# Side-chain swaps in a nanobody against an OmpA-like domain-containing protein

The target is a bacterial OmpA-like domain-containing protein: MNRRVDIFMKTAKSWQEEFALLRQLAIESGLTEDLKWGHPCYTLENGNVFLIHGFKNYCAIAFFKGALMKDLQGILIQQTENVQSGRQIRFTSLAEIKKMKKTIKSYMAEAIAIEKAGLKVEFTKTVELVIPLEVERLLKKVPGLAVAFKKLTPGRKRAYVLHFAAAKQVKTMEARIERCAPLIMKGKGLNEY

The starting nanobody, numbered sequentially like the target: QVKLEESGGGLVQAGGSLRLSCAASGRIFSDLVFGWFRQTPGKERELVAAIEWDTGRKHYADSVKGRFTISRDNAKSTVYLQMNSLKPEDTAVYYCAALDLGTLHPYWGPGTQVTVSS

Co-folded model of the target and the binder:
Amino acid sequence: MNRRVDIFMKTAKSWQEEFALLRQLAIESGLTEDLKWGHPCYTLENGNVFLIHGFKNYCAIAFFKGALMKDLQGILIQQTENVQSGRQIRFTSLAEIKKMKKTIKSYMAEAIAIEKAGLKVEFTKTVELVIPLEVERLLKKVPGLAVAFKKLTPGRKRAYVLHFAAAKQVKTMEARIERCAPLIMKGKGLNEY
Amino acid sequence: QVKLEESGGGLVQAGGSLRLSCAASGRIFSDLVFGWFRQTPGKERELVAAIEWDTGRKHYADSVKGRFTISRDNAKSTVYLQMNSLKPEDTAVYYCAALDLGTLHPYWGPGTQVTVSS
């Protein structure tokens, strides 16, 4: 039993019995228990499988790769049409969870199998590029470089950010940015001589 | 589709205080958890504090309990981090972040520098 999750369970204002049963099922599945974003999270070596949470009107299991699950019982909720990966099962009572124990265990087992197989959700929408602050700061050190970087196409920006972020030391990252500066100033992408 | 923008960072003397603000725009669902993370060079981002948007339930890293307070203003779609009794080891880039608990999609702000001098 994870002590940080014990505290979560003790301090919960609602859903205490529901959380306790969901936790029991999660532990019986053989996952590692952690606390992430202040919530119980169940993990394998390589990633998060599902998280338990509660809101005013329901409590839920949220599967990180829910879109890959078969959902034979039709109980996974996609919050909006734009949600590409995560899916929830929602509960409004302890009795509901008790009735669904076998189904919940089956869904947990499928989510575990998906994670062990290394399957990944492919994102088909353009996602806004998140630029690490260290990269952004270093781009600003060279006159005009940050402005030139902003004008690049999204694909070119992504390639540069991945290249810079692969550096494990800030000194290496800075050297990479300096070497790429002439291409960036010309509006060119990585290795586009 | 949640965009986050931090403000309030800067240089402060040890023992001082700073208040960080995180303005959120786009769709704010009741099932978001907002958090403040911090990162020093060469280290992974670490959670400092989190707040559930719907309930106001809070969580703090042990290293900041009693010194930092997370809060939110639902009408302004803003999350705050009040940092008191600052120490040099609190020096880091602070990121506002949100996790949609329904989708498990994280959103990140660009970050703001906090520097605590001795």

All structures and outcomes here are computed predictions, not measurements.

## 1. T to S at position 103

In the binder's CDR3, T103 rests against target Q79 and V83 and shares a backbone hydrogen bond with G86. Can serine out-bind it?

Yes, the prediction says it can, and the swap stays. S103 keeps only the V83 contact, so the gain is not from added contacts; an unbranched side chain may fit more easily.

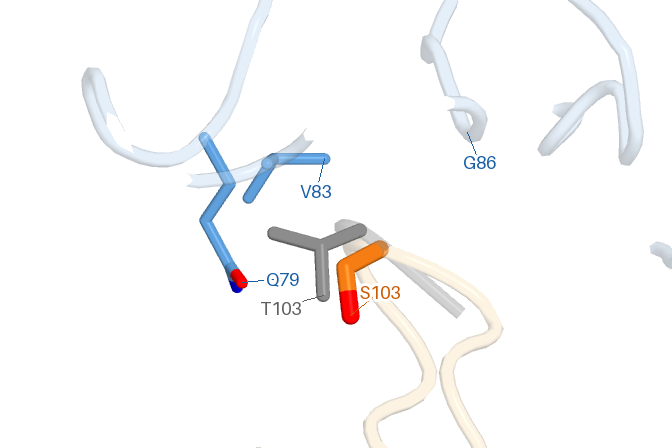
T to S at 103 near target Q79, V83 and G86, with the old side chain gray, the new orange and target residues blue. Dashes in these pictures mark polar contacts in a single prediction; the text counts only contacts that most of the models share.

## 2. R to S at position 57

CDR2's R57 grazes target F8, A12 and K13. Does serine improve predicted binding, or is it a liability?

It's a liability, and arginine stays. S57 makes no lasting contact, probably because it is too short to reach.

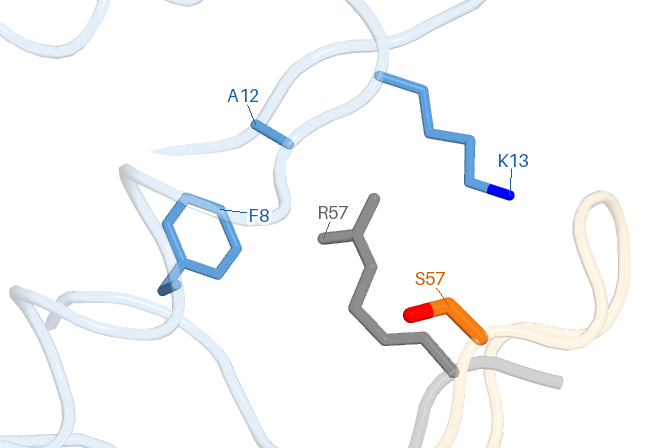
R to S at 57 near target F8, A12 and K13.

## 3. L to F at position 101

CDR3's L101 lies against target H39, H53 and F55. Does phenylalanine make the binder stickier?

No, it is predicted to be about equally sticky, so leucine remains. The ring adds target W37 and L51, while binder D31 hydrogen-bonds to target Y58 and binder D54 forms a salt bridge with target K56. These extra contacts bring no evident benefit.

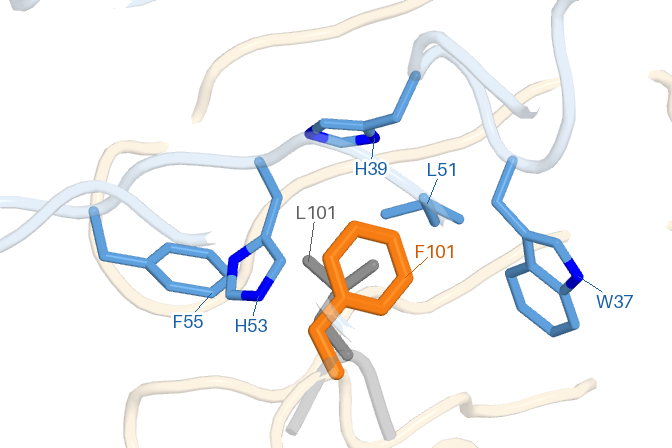
L to F at 101 among target W37, H39, L51, H53 and F55.

## 4. P to E at position 106

CDR3's P106 has no stable contact with the target. Does the glutamate variant gain or lose affinity?

It gains predicted affinity and becomes the best design so far. E106 leans on target W37, perhaps through its methylene groups; removing proline may also relax the loop.

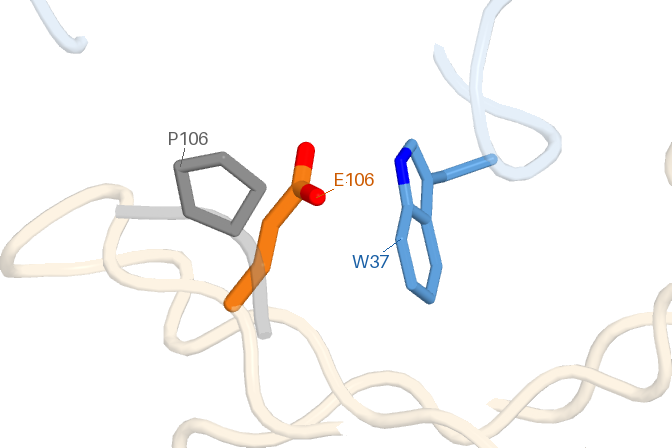
P to E at 106 beside target W37.

## 5. E to L at position 52

CDR2's E52 touches and hydrogen-bonds to target H39. Would leucine make the binder better?

Probably, yes: it is predicted to beat the best design so far and is kept. L52 meets target F55, and binder D54 settles against target F55 and K56. Nonpolar contact with the ring seems worth more than the lost hydrogen bond.

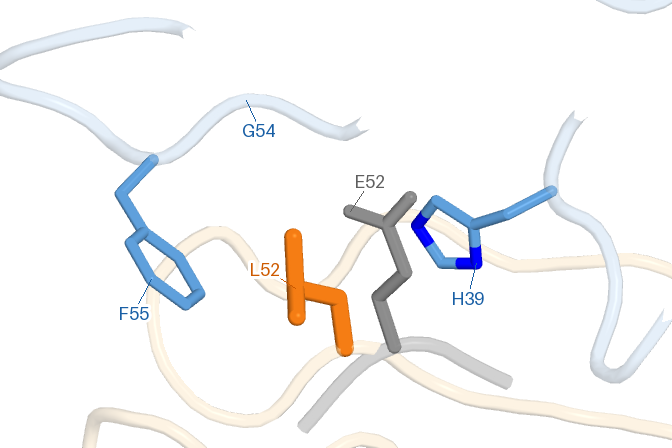
E to L at 52 near target H39, G54 and F55.

## 6. G to V at position 35

CDR1's G35 only brushes target W37. How does the valine variant bind compared with the best design so far?

It is predicted to bind about as well, so glycine stays. V35 presses on W37 and binder H59 gains target L35, but binder D31 leaves target F55. The changes may cancel.

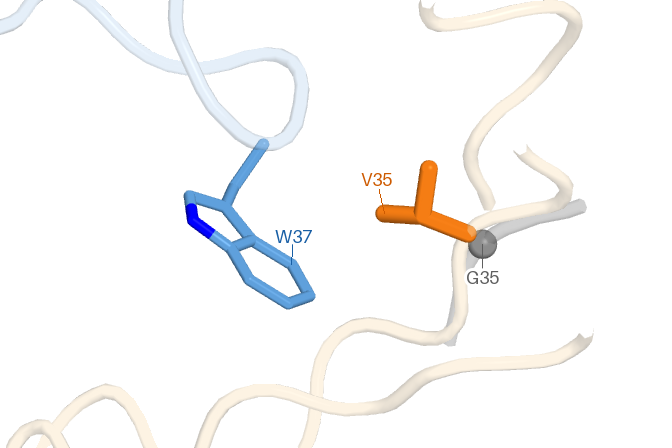
G to V at 35 beside target W37.

## 7. L to Y at position 104

CDR3's L104 nestles against target A62, F63 and F64. Can the tyrosine variant out-bind the best design so far?

No, it falls far short in the prediction and is dropped. No reliable binding pose emerges, so the cause is uncertain; a larger, hydroxyl-bearing ring may not fit this nonpolar patch.

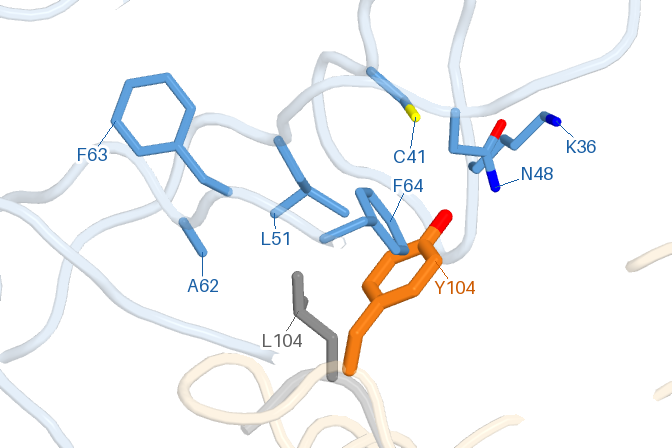
L to Y at 104, laid onto the earlier design's pose, near target L51, A62, F63 and F64.

## 8. D to G at position 31

CDR1's D31 touches target F55 and hydrogen-bonds to Q79. Does glycine help binding or hurt it?

It is predicted to hurt, and aspartate stays. G31 loses the hydrogen bond and hardly reaches F55. Binder H59 gains target L35, but binder D54 and L101 lose packing on target K56 and L51, respectively. The aspartate may steady neighboring loops.

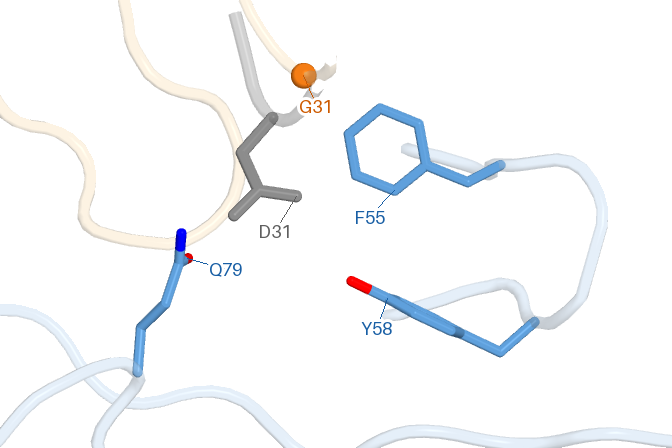
D to G at 31 near target F55, Y58 and Q79.

## 9. R to Y at position 57

In the best design so far, binder R57 lies against target F8 and A12 and hydrogen-bonds to F8's backbone. Does tyrosine make the binder stickier?

Yes, stickier by prediction, and the swap is carried forward. Y57 contacts target F8, G38 and H39 and hydrogen-bonds to G38's backbone. The ring probably supplies reach that serine lacked and a firmer surface than arginine.

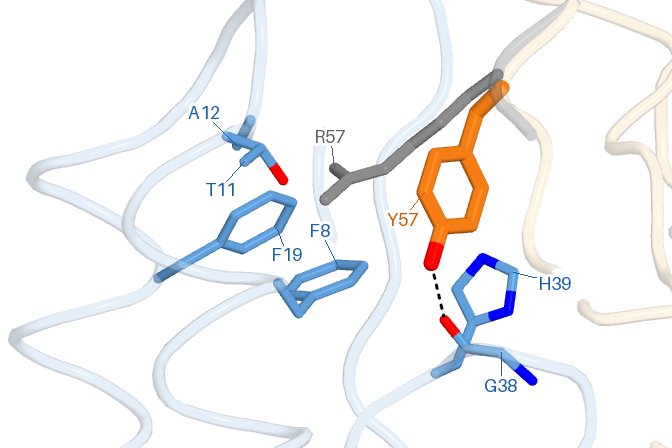
R to Y at 57 near target F8, A12, G38 and H39.

## 10. S to V at position 103

Binder S103 sits against target V83. Is affinity gained or lost with valine?

Much predicted affinity is lost, so serine stays. V103 touches target Q79 as well as V83, but binder D100 loses its hydrogen bond to Q79. Threonine also trailed serine, suggesting that branching crowds this spot and that a hydroxyl helps.

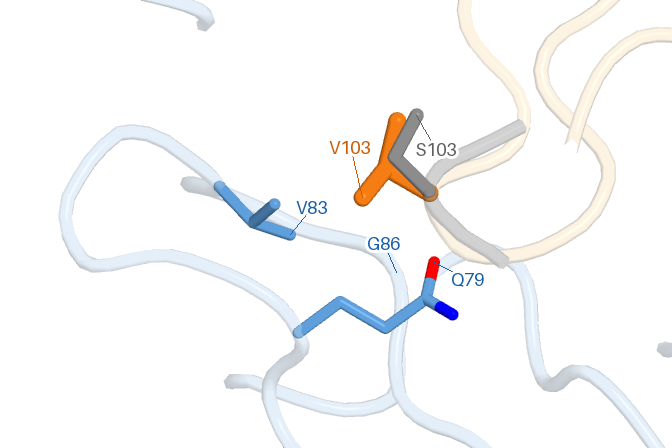
S to V at 103 near target Q79, V83 and G86.

## 11. G to R at position 102

CDR3's G102 skims target Q79, G86 and Q88. Would arginine make the binder better?

Probably not; predicted binding looks unchanged, and glycine remains. R102 contacts target F55, Q79 and Q88 but approaches the similarly positive R90. Binder D31 and T55 also lose target F55 and K56, respectively. These costs may offset the added packing.

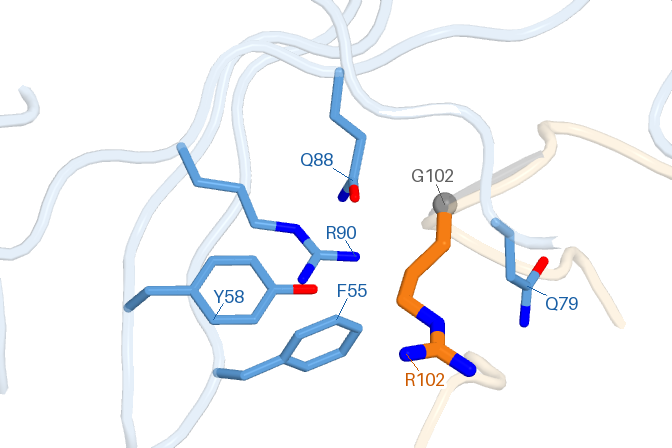
G to R at 102 near target F55, Q79, Q88 and R90.

## 12. L to G at position 52

Binder L52 rests on target F55. How does the glycine variant compare with the best design so far?

It is predicted to bind much more weakly and is discarded. G52 holds no contact, and although binder L101 gains target H39, binder D54 loses target F55 and its hydrogen bonds with K56. Leucine probably helps seat the CDR2 loop.

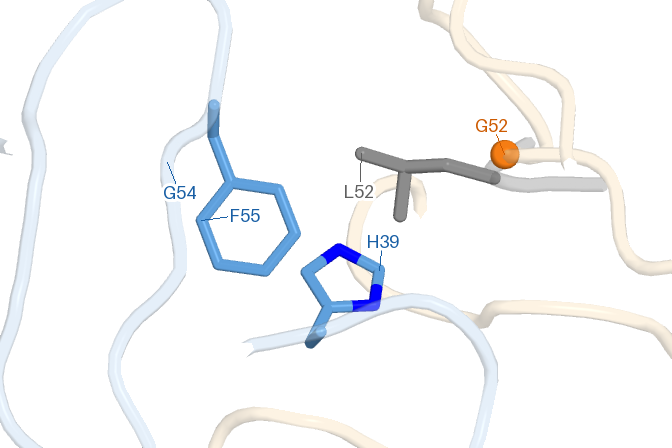
L to G at 52 near target H39, G54 and F55.

## 13. H to K at position 59

CDR2's H59 lies against target L35 and G38. Can the lysine variant out-bind the best design so far?

No, it is predicted to fall well behind, and histidine stays. With no trustworthy pose, any reason is tentative: a flexible, charged chain may replace the compact ring poorly on this uncharged patch.

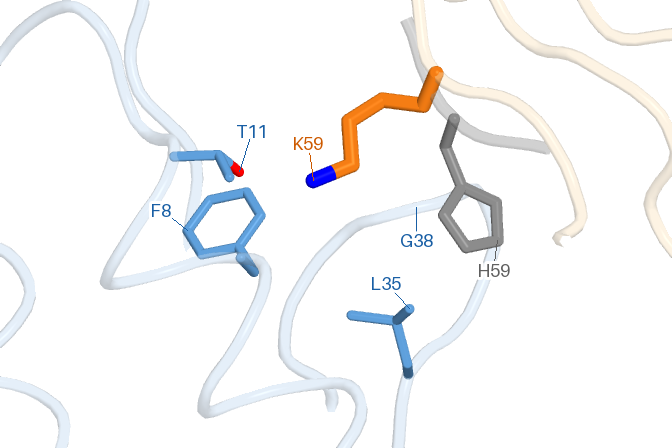
H to K at 59 near target F8, T11, L35 and G38.

## 14. G to D at position 102

Binder G102 lightly touches target Q79, G86 and Q88. Is aspartate an improvement or a liability?

It's a severe predicted liability and is not kept. The variant cannot be placed with confidence. Arginine was tolerated, so size alone is an unlikely cause; a short side chain may trap its charge where a long one can reach outward.

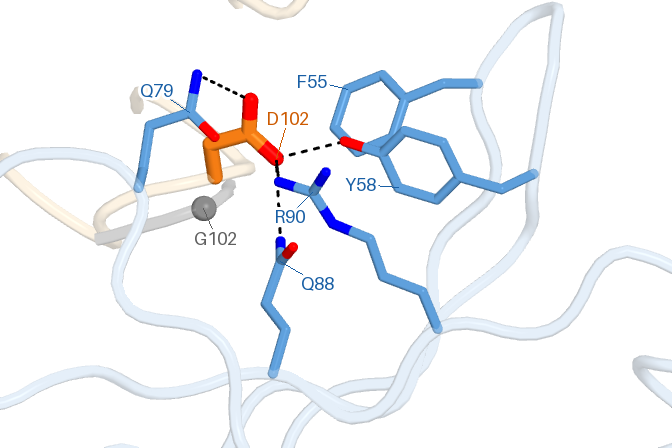
G to D at 102 near target F55, Q79, Q88 and R90.

## 15. L to D at position 52

Binder L52 contacts the ring of target F55. Does aspartate make the binder stickier?

No, it is predicted to be far less sticky, so leucine stays. D52 hydrogen-bonds to target H39 instead, while binder V33 loses H39 and binder Y57 loses its packing and hydrogen bond with target G38. As with glutamate, a bond to H39 seems a poor substitute for nonpolar packing.

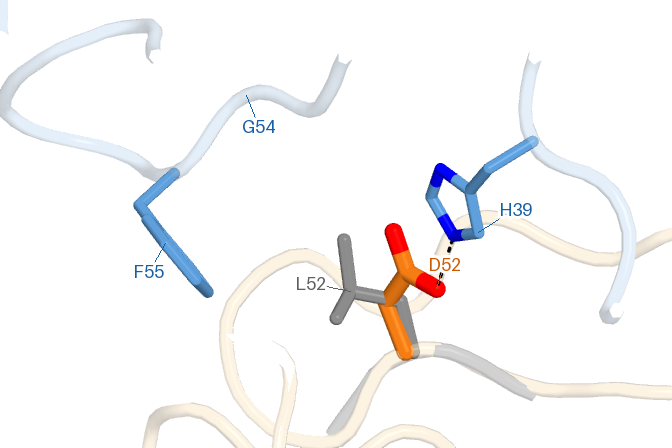
L to D at 52 near target H39, G54 and F55.

## 16. T to S at position 55

CDR2's T55 touches target F55 and K56. Does the serine variant gain or lose affinity?

It loses a great deal of predicted affinity, and threonine stays. S55 makes no persistent contact, and binder D54 loses packing and a backbone hydrogen bond with target K56. Threonine's methyl group probably helps hold this turn against the target.

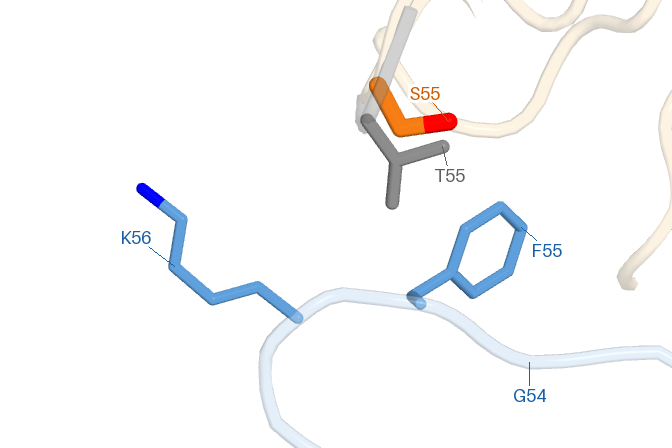
T to S at 55 near target G54, F55 and K56.

## 17. L to F at position 101

Binder L101 now contacts target L51, H53 and F55, with a backbone hydrogen bond to H53. Would phenylalanine make this design better?

Probably not; predicted binding looks worse, and leucine stays. F101 adds target H39 and moves its backbone bond to Q88, while binder V33 loses H39 and binder Y57 loses packing on target G38. The swap was neutral earlier, so the intervening changes may have left less room for a ring.

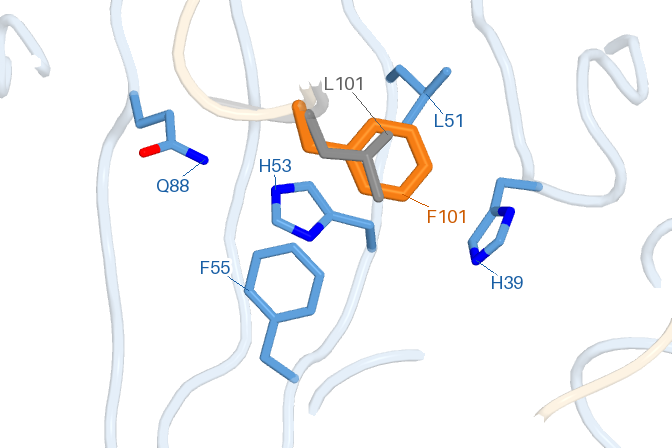
L to F at 101 among target H39, L51, H53, F55 and Q88.

## What this target wants

The best design overall comes from variant 9 and is predicted to bind far better than the start, with a confidently modelled interface. It carries E to L at position 52, R to Y at 57, T to S at 103 and P to E at 106.

Its sequence: QVKLEESGGGLVQAGGSLRLSCAASGRIFSDLVFGWFRQTPGKERELVAAILWDTGYKHYADSVKGRFTISRDNAKSTVYLQMNSLKPEDTAVYYCAALDLGSLHEYWGPGTQVTVSS

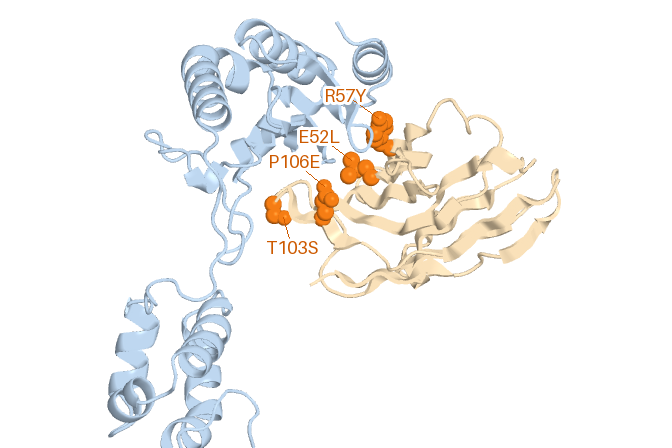
The final complex, with the target pale blue, the binder pale orange and side chains that differ from the start as orange spheres.

The predictions favor surrounding target W37, here with binder V33, F37, L47, A97, L99, E106 and W108, and covering target F55 with binder D31, L52, D54, T55 and L101. They favor leucine at binder positions 52, 101 and 104, the last against target A62, F63 and F64. Binder position 57 does best with an aromatic ring that can hydrogen-bond, 59 with histidine, 55 with threonine and 103 with small, unbranched serine. Aspartate at 31 supplies a hydrogen bond to target Q79.

In the binder, they disfavor acids at 52 and 102, lysine at 59, branching at 103, larger rings at 101 and 104, and trimming 31, 52, 55 or 57. Extra contacts alone are no guide, especially when they come at the expense of a neighbor's.